# Fitting a minibinder to A-type ATP synthase subunit F

This site on subunit F of the *Methanosarcina acetivorans* A-type ATP synthase poses a mixed chemical problem. Nonpolar side chains from strands and helices lie beside arginine and lysine, so a binder must cover an oily surface while accommodating positive charge.

Target sequence: MELAVIGKSEFVTGFRLAGIRKVYEIVDVPSSESAVKSVLEDKSIGILVMHNDDISNLPEILRRNLNESVQPTVVALGGTGEGSMSLRDKIKQAVGVDLWK

Starting minibinder, a helical chain of 79 residues: SNSEEIRLSALKLVAVVIGAQAEGVSVEEIIEALGEVARESDDRKRVIRILKEFADRIGGEPELKTELIKLIEELEEEQ

Backbone model:
């Protein structure tokens, strides 16, 4: 399984440098819709990363599809997202330690 | 397998840490948080493997990578 990232240039640049292969650069709502549909159709993608603002700008149907998605698991970052976790808690969740005990 | 689980955890860590940097979190704060999680973990060896895989994936972040390698060395010496 692979990680994909969808986002504007400044958001995705760090992921490219980190070696993420499935990078979908977007500039507007239509390009974000196209990217989301492509990712949801790709069975090789297990994790999708998007900025909260970009998710919020999607049509309701696509927002719902992302919120309900098990594969890919959606990791929403940045912005004033509701129920934001501390960095420490996000790291714990990412590494899977203590979450299973 | 265990290797794929380590890889996936490292990829999630890339997302979390790169996202934190985009929000202005300093390298120092990132390293402190990583160290706290590793030291509190019941399976420190597994966390260290994840951190090593993460370090290999952040070649474009030289300050973060340097400090991360130092943290990994500290965690290994403390065992």
């Amino acid at each position: 399984m692979e990680l994909a990232v969808i986002g504007k240039s400044e958001f995705v640049t760090g992921f490219r440098l980190a070696g993420i292969r499935k990078v979908y650069e977007i500039v507007d709502v239509p390009s974000s819709e196209s990217a989301v549909k492509s990712v949801l159709e790709d069975k090789s993608i297990g994790i999708l990363v998007m900025h909260n603002d970009d998710i919020s700008n999607l049509p309701e149907i696509l927002r719902r599809n992302l919120n309900e998605s098990v594969q890919p698991t959606v990791v929403a970052l940045g912005g004033t997202g509701e129920g934001s976790m501390s960095l420490r808690d996000k790291i714990k969740q990412a590494v899977g330690v203590d979450l299973w005990k | 397998s265990n290797s794929e689980e380590i890889r996936l955890s490292a990829l999630k860590l890339v997302a979390v840490v790169i996202g934190a940097q985009a929000e202005g979190v300093s390298v120092e704060e990132i390293i402190e948080a990583l160290g706290e999680v590793a030291r509190e973990s019941d399976d420190r060896k597994r966390v260290i493997r994840i951190l090593k895989e993460f370090a290999d994936r952040i070649g474009g972040e030289p300050e973060l990578k340097t400090e991360l390698i130092k943290l990994i060395e500290e965690l290994e010496e403390e065992q």

All structures here are models, and every effect on binding is computed from them rather than measured. Each design edits the best binder so far, called the reference.

## Design 1: L34Y and G60T

Binder L34, in helix 2, rests against target I91, while loop residue G60 grazes target L17. The design underperforms in silico and is dropped. Y34 still meets I91, and T60 has no lasting partner. Tyrosine may suit this aliphatic contact less well, but either edit could be responsible.

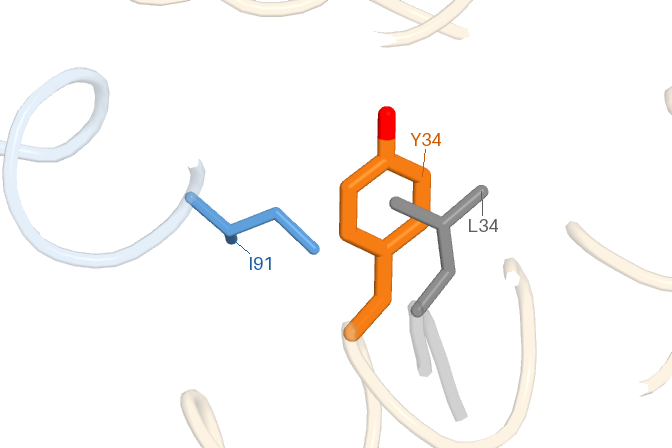
L34Y beside target I91, with the old side chain gray, the new one orange and the target blue. Dashes in these pictures mark polar contacts in a single prediction; the description keeps to bonds found in a majority of the models.

## Design 2: A15M and I18H

In binder helix 1, A15 sits against target V49, and I18 against target G14 and F15. Predicted binding is reduced, so the reference stays. M15 reaches target F11, F15 and L77, H18 makes only glancing contact, and the binder shifts. Methionine may need more room than the original pose allows.

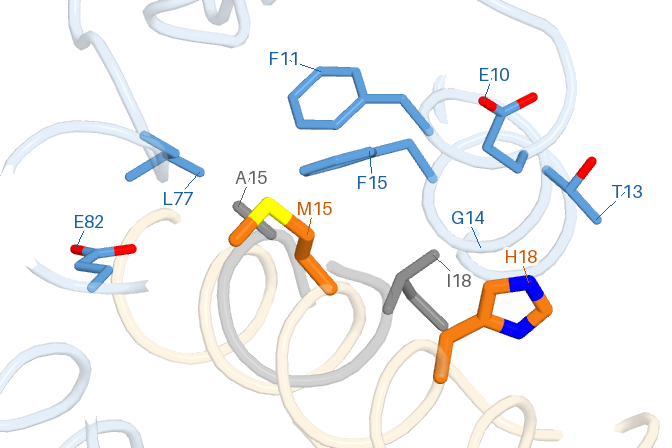
A15M and I18H near target F11, G14, F15 and L77.

## Design 3: E4I and I50L

Binder E4 brushes target M1, and I50, in helix 3, contacts target V95. Predicted binding is essentially unchanged, and neither edit is kept. I4 finds no steady partner, while L50 preserves the V95 contact, as is plausible for a similar hydrocarbon side chain.

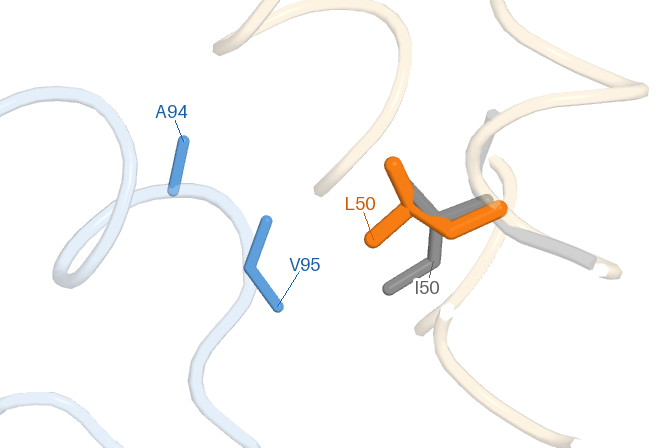
I50L near target A94 and V95, with the old binder overlaid on the new pose.

## Design 4: I50L and G59Y

Binder I50 lies against target V95, while loop residue G59 has no regular target contact. This pair slightly underperforms in silico and is set aside. L50 retains V95, and Y59 only skims target L17 and A18. Since I50L also appears in a neutral design, suspicion falls on losing the flexible glycine.

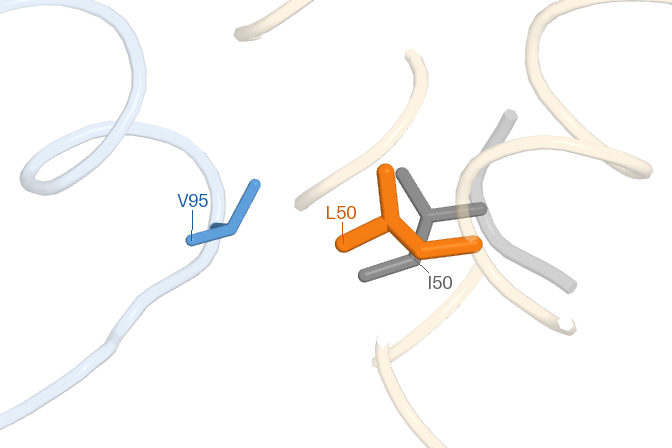
I50L beside target V95.

## Design 5: S9W and A15R

Binder S9 lightly touches target A94 and V95, and A15 faces target V49. Predicted binding is greatly reduced, and both edits are discarded. No reliable pose emerges, so contacts cannot explain the loss. Crowding by either large residue, or burial of arginine's charge, is a possible cause.

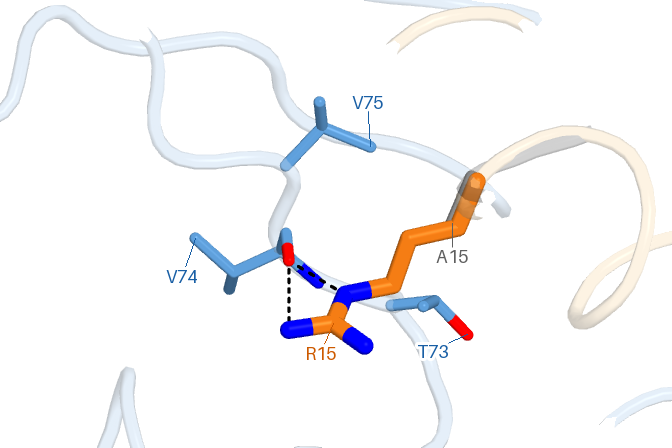
A15R near target T73, V74 and V75, with the old binder overlaid on the new pose.

## Design 6: R7K and G19Y

In helix 1, binder R7 hydrogen-bonds to the backbone of target M1, and G19 just reaches target L77. The design outperforms the reference in silico by a wide margin and replaces it. K7 loses the hydrogen bond, but Y19 settles against target F11, L77 and G78. Its ring probably drives the gain by covering nonpolar surface that glycine leaves open.

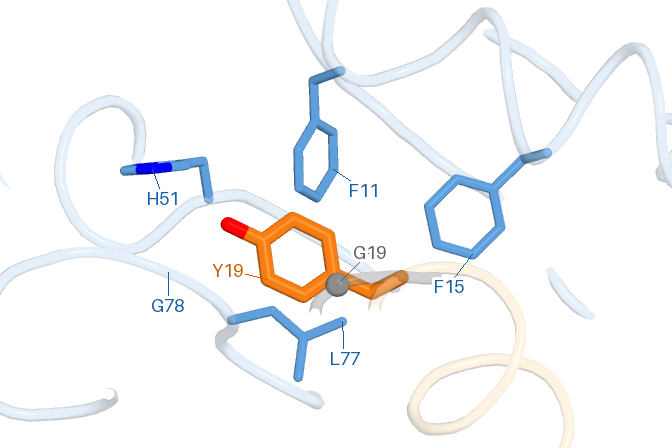
G19Y among target F11, F15, H51, L77 and G78.

## Design 7: L11K and Y19G

Binder L11 now contacts target M1 and I47, while Y19 covers target F11, L77 and G78. Predicted binding is sharply reduced, and the reference stands. K11 meets target L3 instead, and G19 keeps only a faint touch on L77. Losing the ring likely matters, and a charge among nonpolar residues may add to the cost.

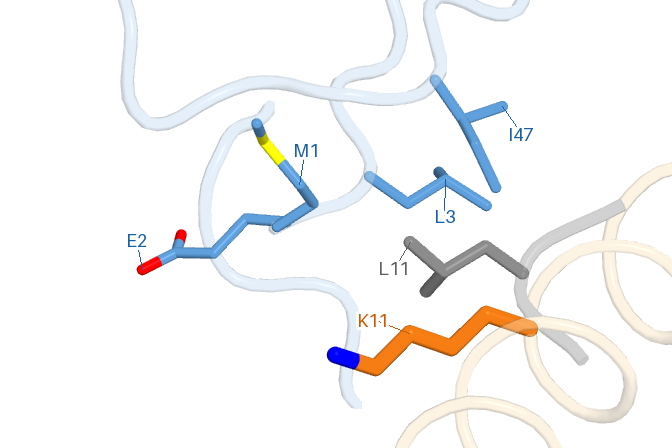
L11K near target M1, L3 and I47.

## Design 8: S9V and I18T

In the reference, binder S9 hydrogen-bonds to the backbone of target A94, and I18 leans on target F15 and A18. The result is a near tie in silico, so neither edit stays. V9 trades the hydrogen bond for contact with target V95, and T18 retains F15. Small gains and losses may cancel.

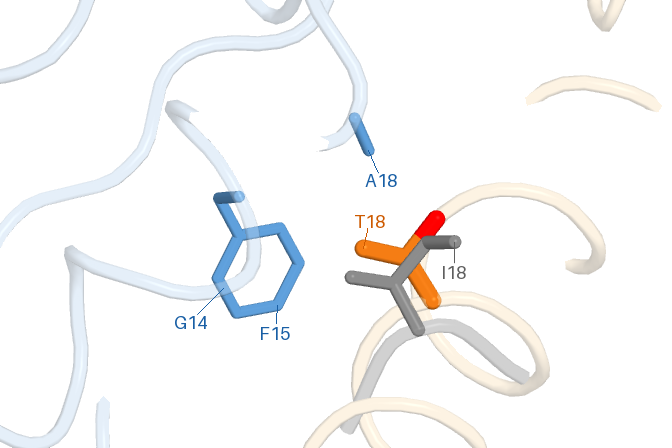
I18T beside target G14, F15 and A18.

## Design 9: S9A and Y19F

Both edits remove a binder hydroxyl: S9 bonds to target A94, and Y19 lies on target F11, L77 and G78. Predicted binding holds about level, leaving the reference in place. F19 keeps the same partners, while A9 makes a backbone hydrogen bond to target D98. The ring seems to matter more than its hydroxyl.

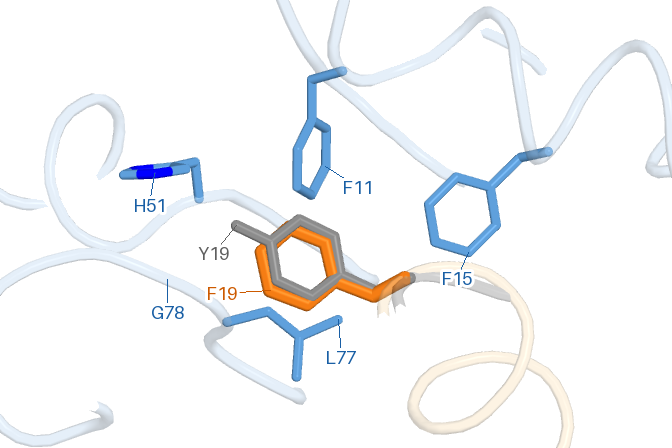
Y19F among target F11, L77 and G78.

## Design 10: Y19G and R57Y

Binder Y19 occupies the patch around target F11 and L77, and R57, in helix 3, grazes target M1. The design underperforms heavily in silico and is dropped. G19 scarcely reaches target F15 and L77, and Y57 only brushes target A18. Both designs that restore G19 fall steeply despite retaining K7, which points to the ring as the source of the earlier gain.

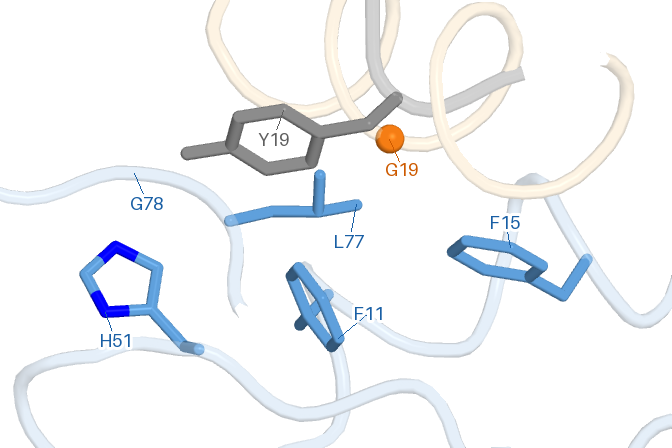
Y19G near target F11, F15, L77 and G78.

## Design 11: L8M and I58T

Binder L8, in helix 1, contacts target I47, while loop residue I58 has no steady partner. Predicted binding is improved, making this the reference. M8 spans target M1, G46 and I47, and T58 stays unengaged. Methionine's longer, flexible chain may fit this surface better, though its effect is not isolated.

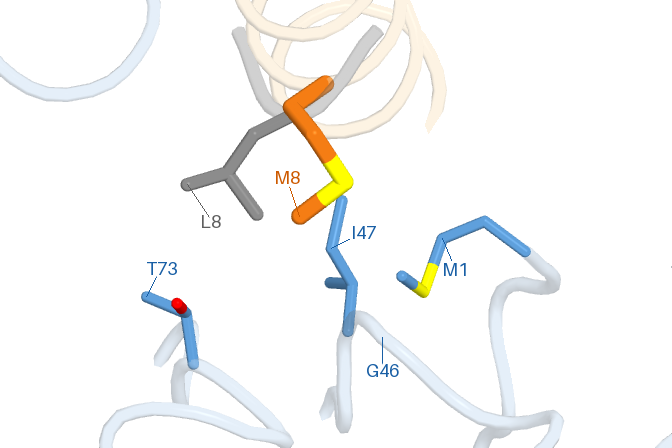
L8M beside target M1, G46, I47 and T73.

## Design 12: L64F and E77A

Binder L64 and E77 belong to helix 4 and make no sustained target contact. With predicted binding about unchanged, the edits are left behind. Neither replacement engages the target, which probably accounts for the lack of effect.

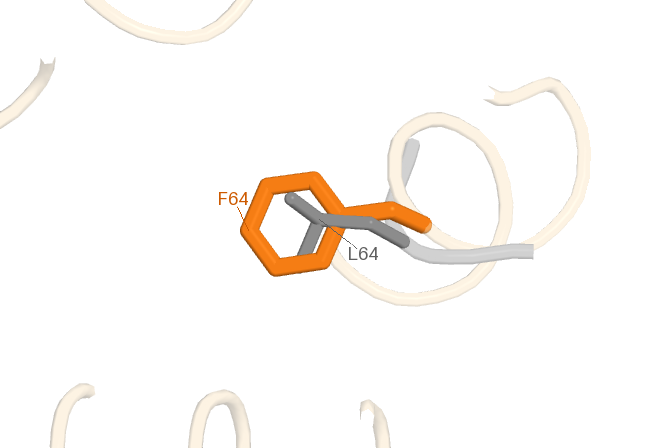
L64F, with no target residue close enough to draw.

## Design 13: S9A and Y19H

Binder S9 again starts bonded to target A94, with Y19 against target F11, L77 and G78. In silico the design roughly matches the reference, which is retained. A9 loses the hydrogen bond, while H19 still meets F11 and L77. A smaller, more polar ring apparently serves here too.

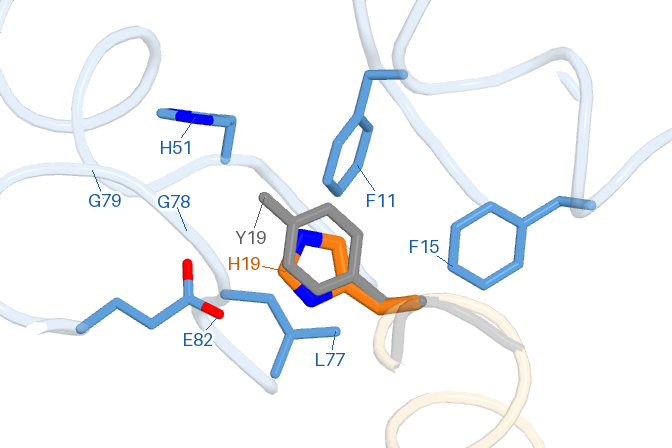
Y19H among target F11, L77 and G78.

## Design 14: A22Q, V47Q, G60K and K65R

Binder V47, in helix 3, lightly touches target V97, while A22, G60 and K65 lack steady target contacts. Predicted binding is slightly improved, and all four edits are carried forward. Q22, in helix 1, hydrogen-bonds to the target backbone at E10, F11 and G14. Q47 rests on target V95 and bonds to its backbone. K60 skims target L17, A18 and G19, and R65 remains unengaged. The glutamine amides may supply the small gain, but no edit is tested alone.

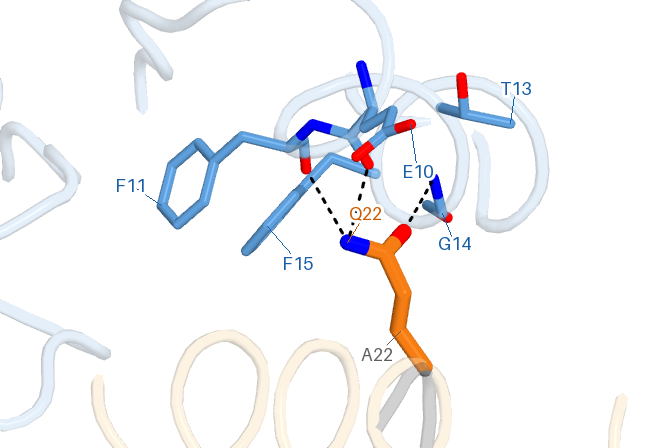
A22Q near target E10, F11 and G14.

## The resulting binder

Design 14 is the best overall and far outperforms the start in silico. It carries R7K, L8M, G19Y, A22Q, V47Q, I58T, G60K and K65R.

Final sequence: SNSEEIKMSALKLVAVVIYAQQEGVSVEEIIEALGEVARESDDRKRQIRILKEFADRTGKEPELRTELIKLIEELEEEQ

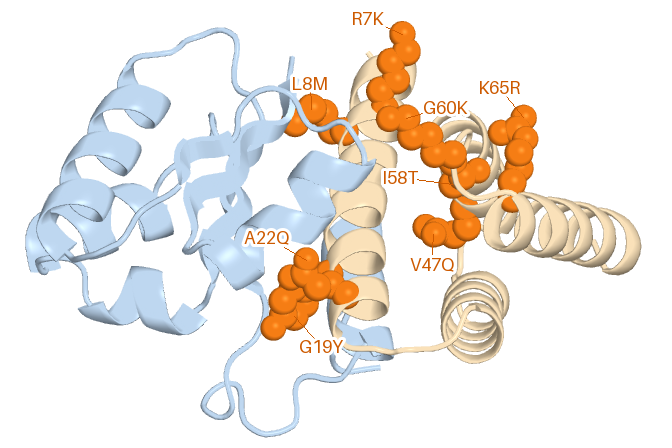
The final complex, with the target pale blue, the binder pale orange and side chains that differ from the start as orange spheres.

## What this target wants from a binder

The predictions most clearly favor an aromatic ring at binder position 19, against target F11 and L77. Designs with tyrosine, phenylalanine or histidine there fare similarly. More tentatively, because edits come in groups, they favor methionine at binder position 8, leucine at 11, a small residue at 15, and glutamines at 22 and 47 that reach the target backbone. Binder position 9 tolerates alanine or valine, 18 threonine, and 50 leucine.

In the final model, binder L13, L34, V37 and I50 together cover target I91 and V95. Binder E36 and E40 answer the positive charge of target R88, and E40 also pairs with target K92, although these salt bridges are never tested by an edit.

The predictions argue against glycine at binder position 19 and, less certainly, against bulky side chains at 15 or positive charge at 11 or 15, where the binder faces the target's nonpolar strands.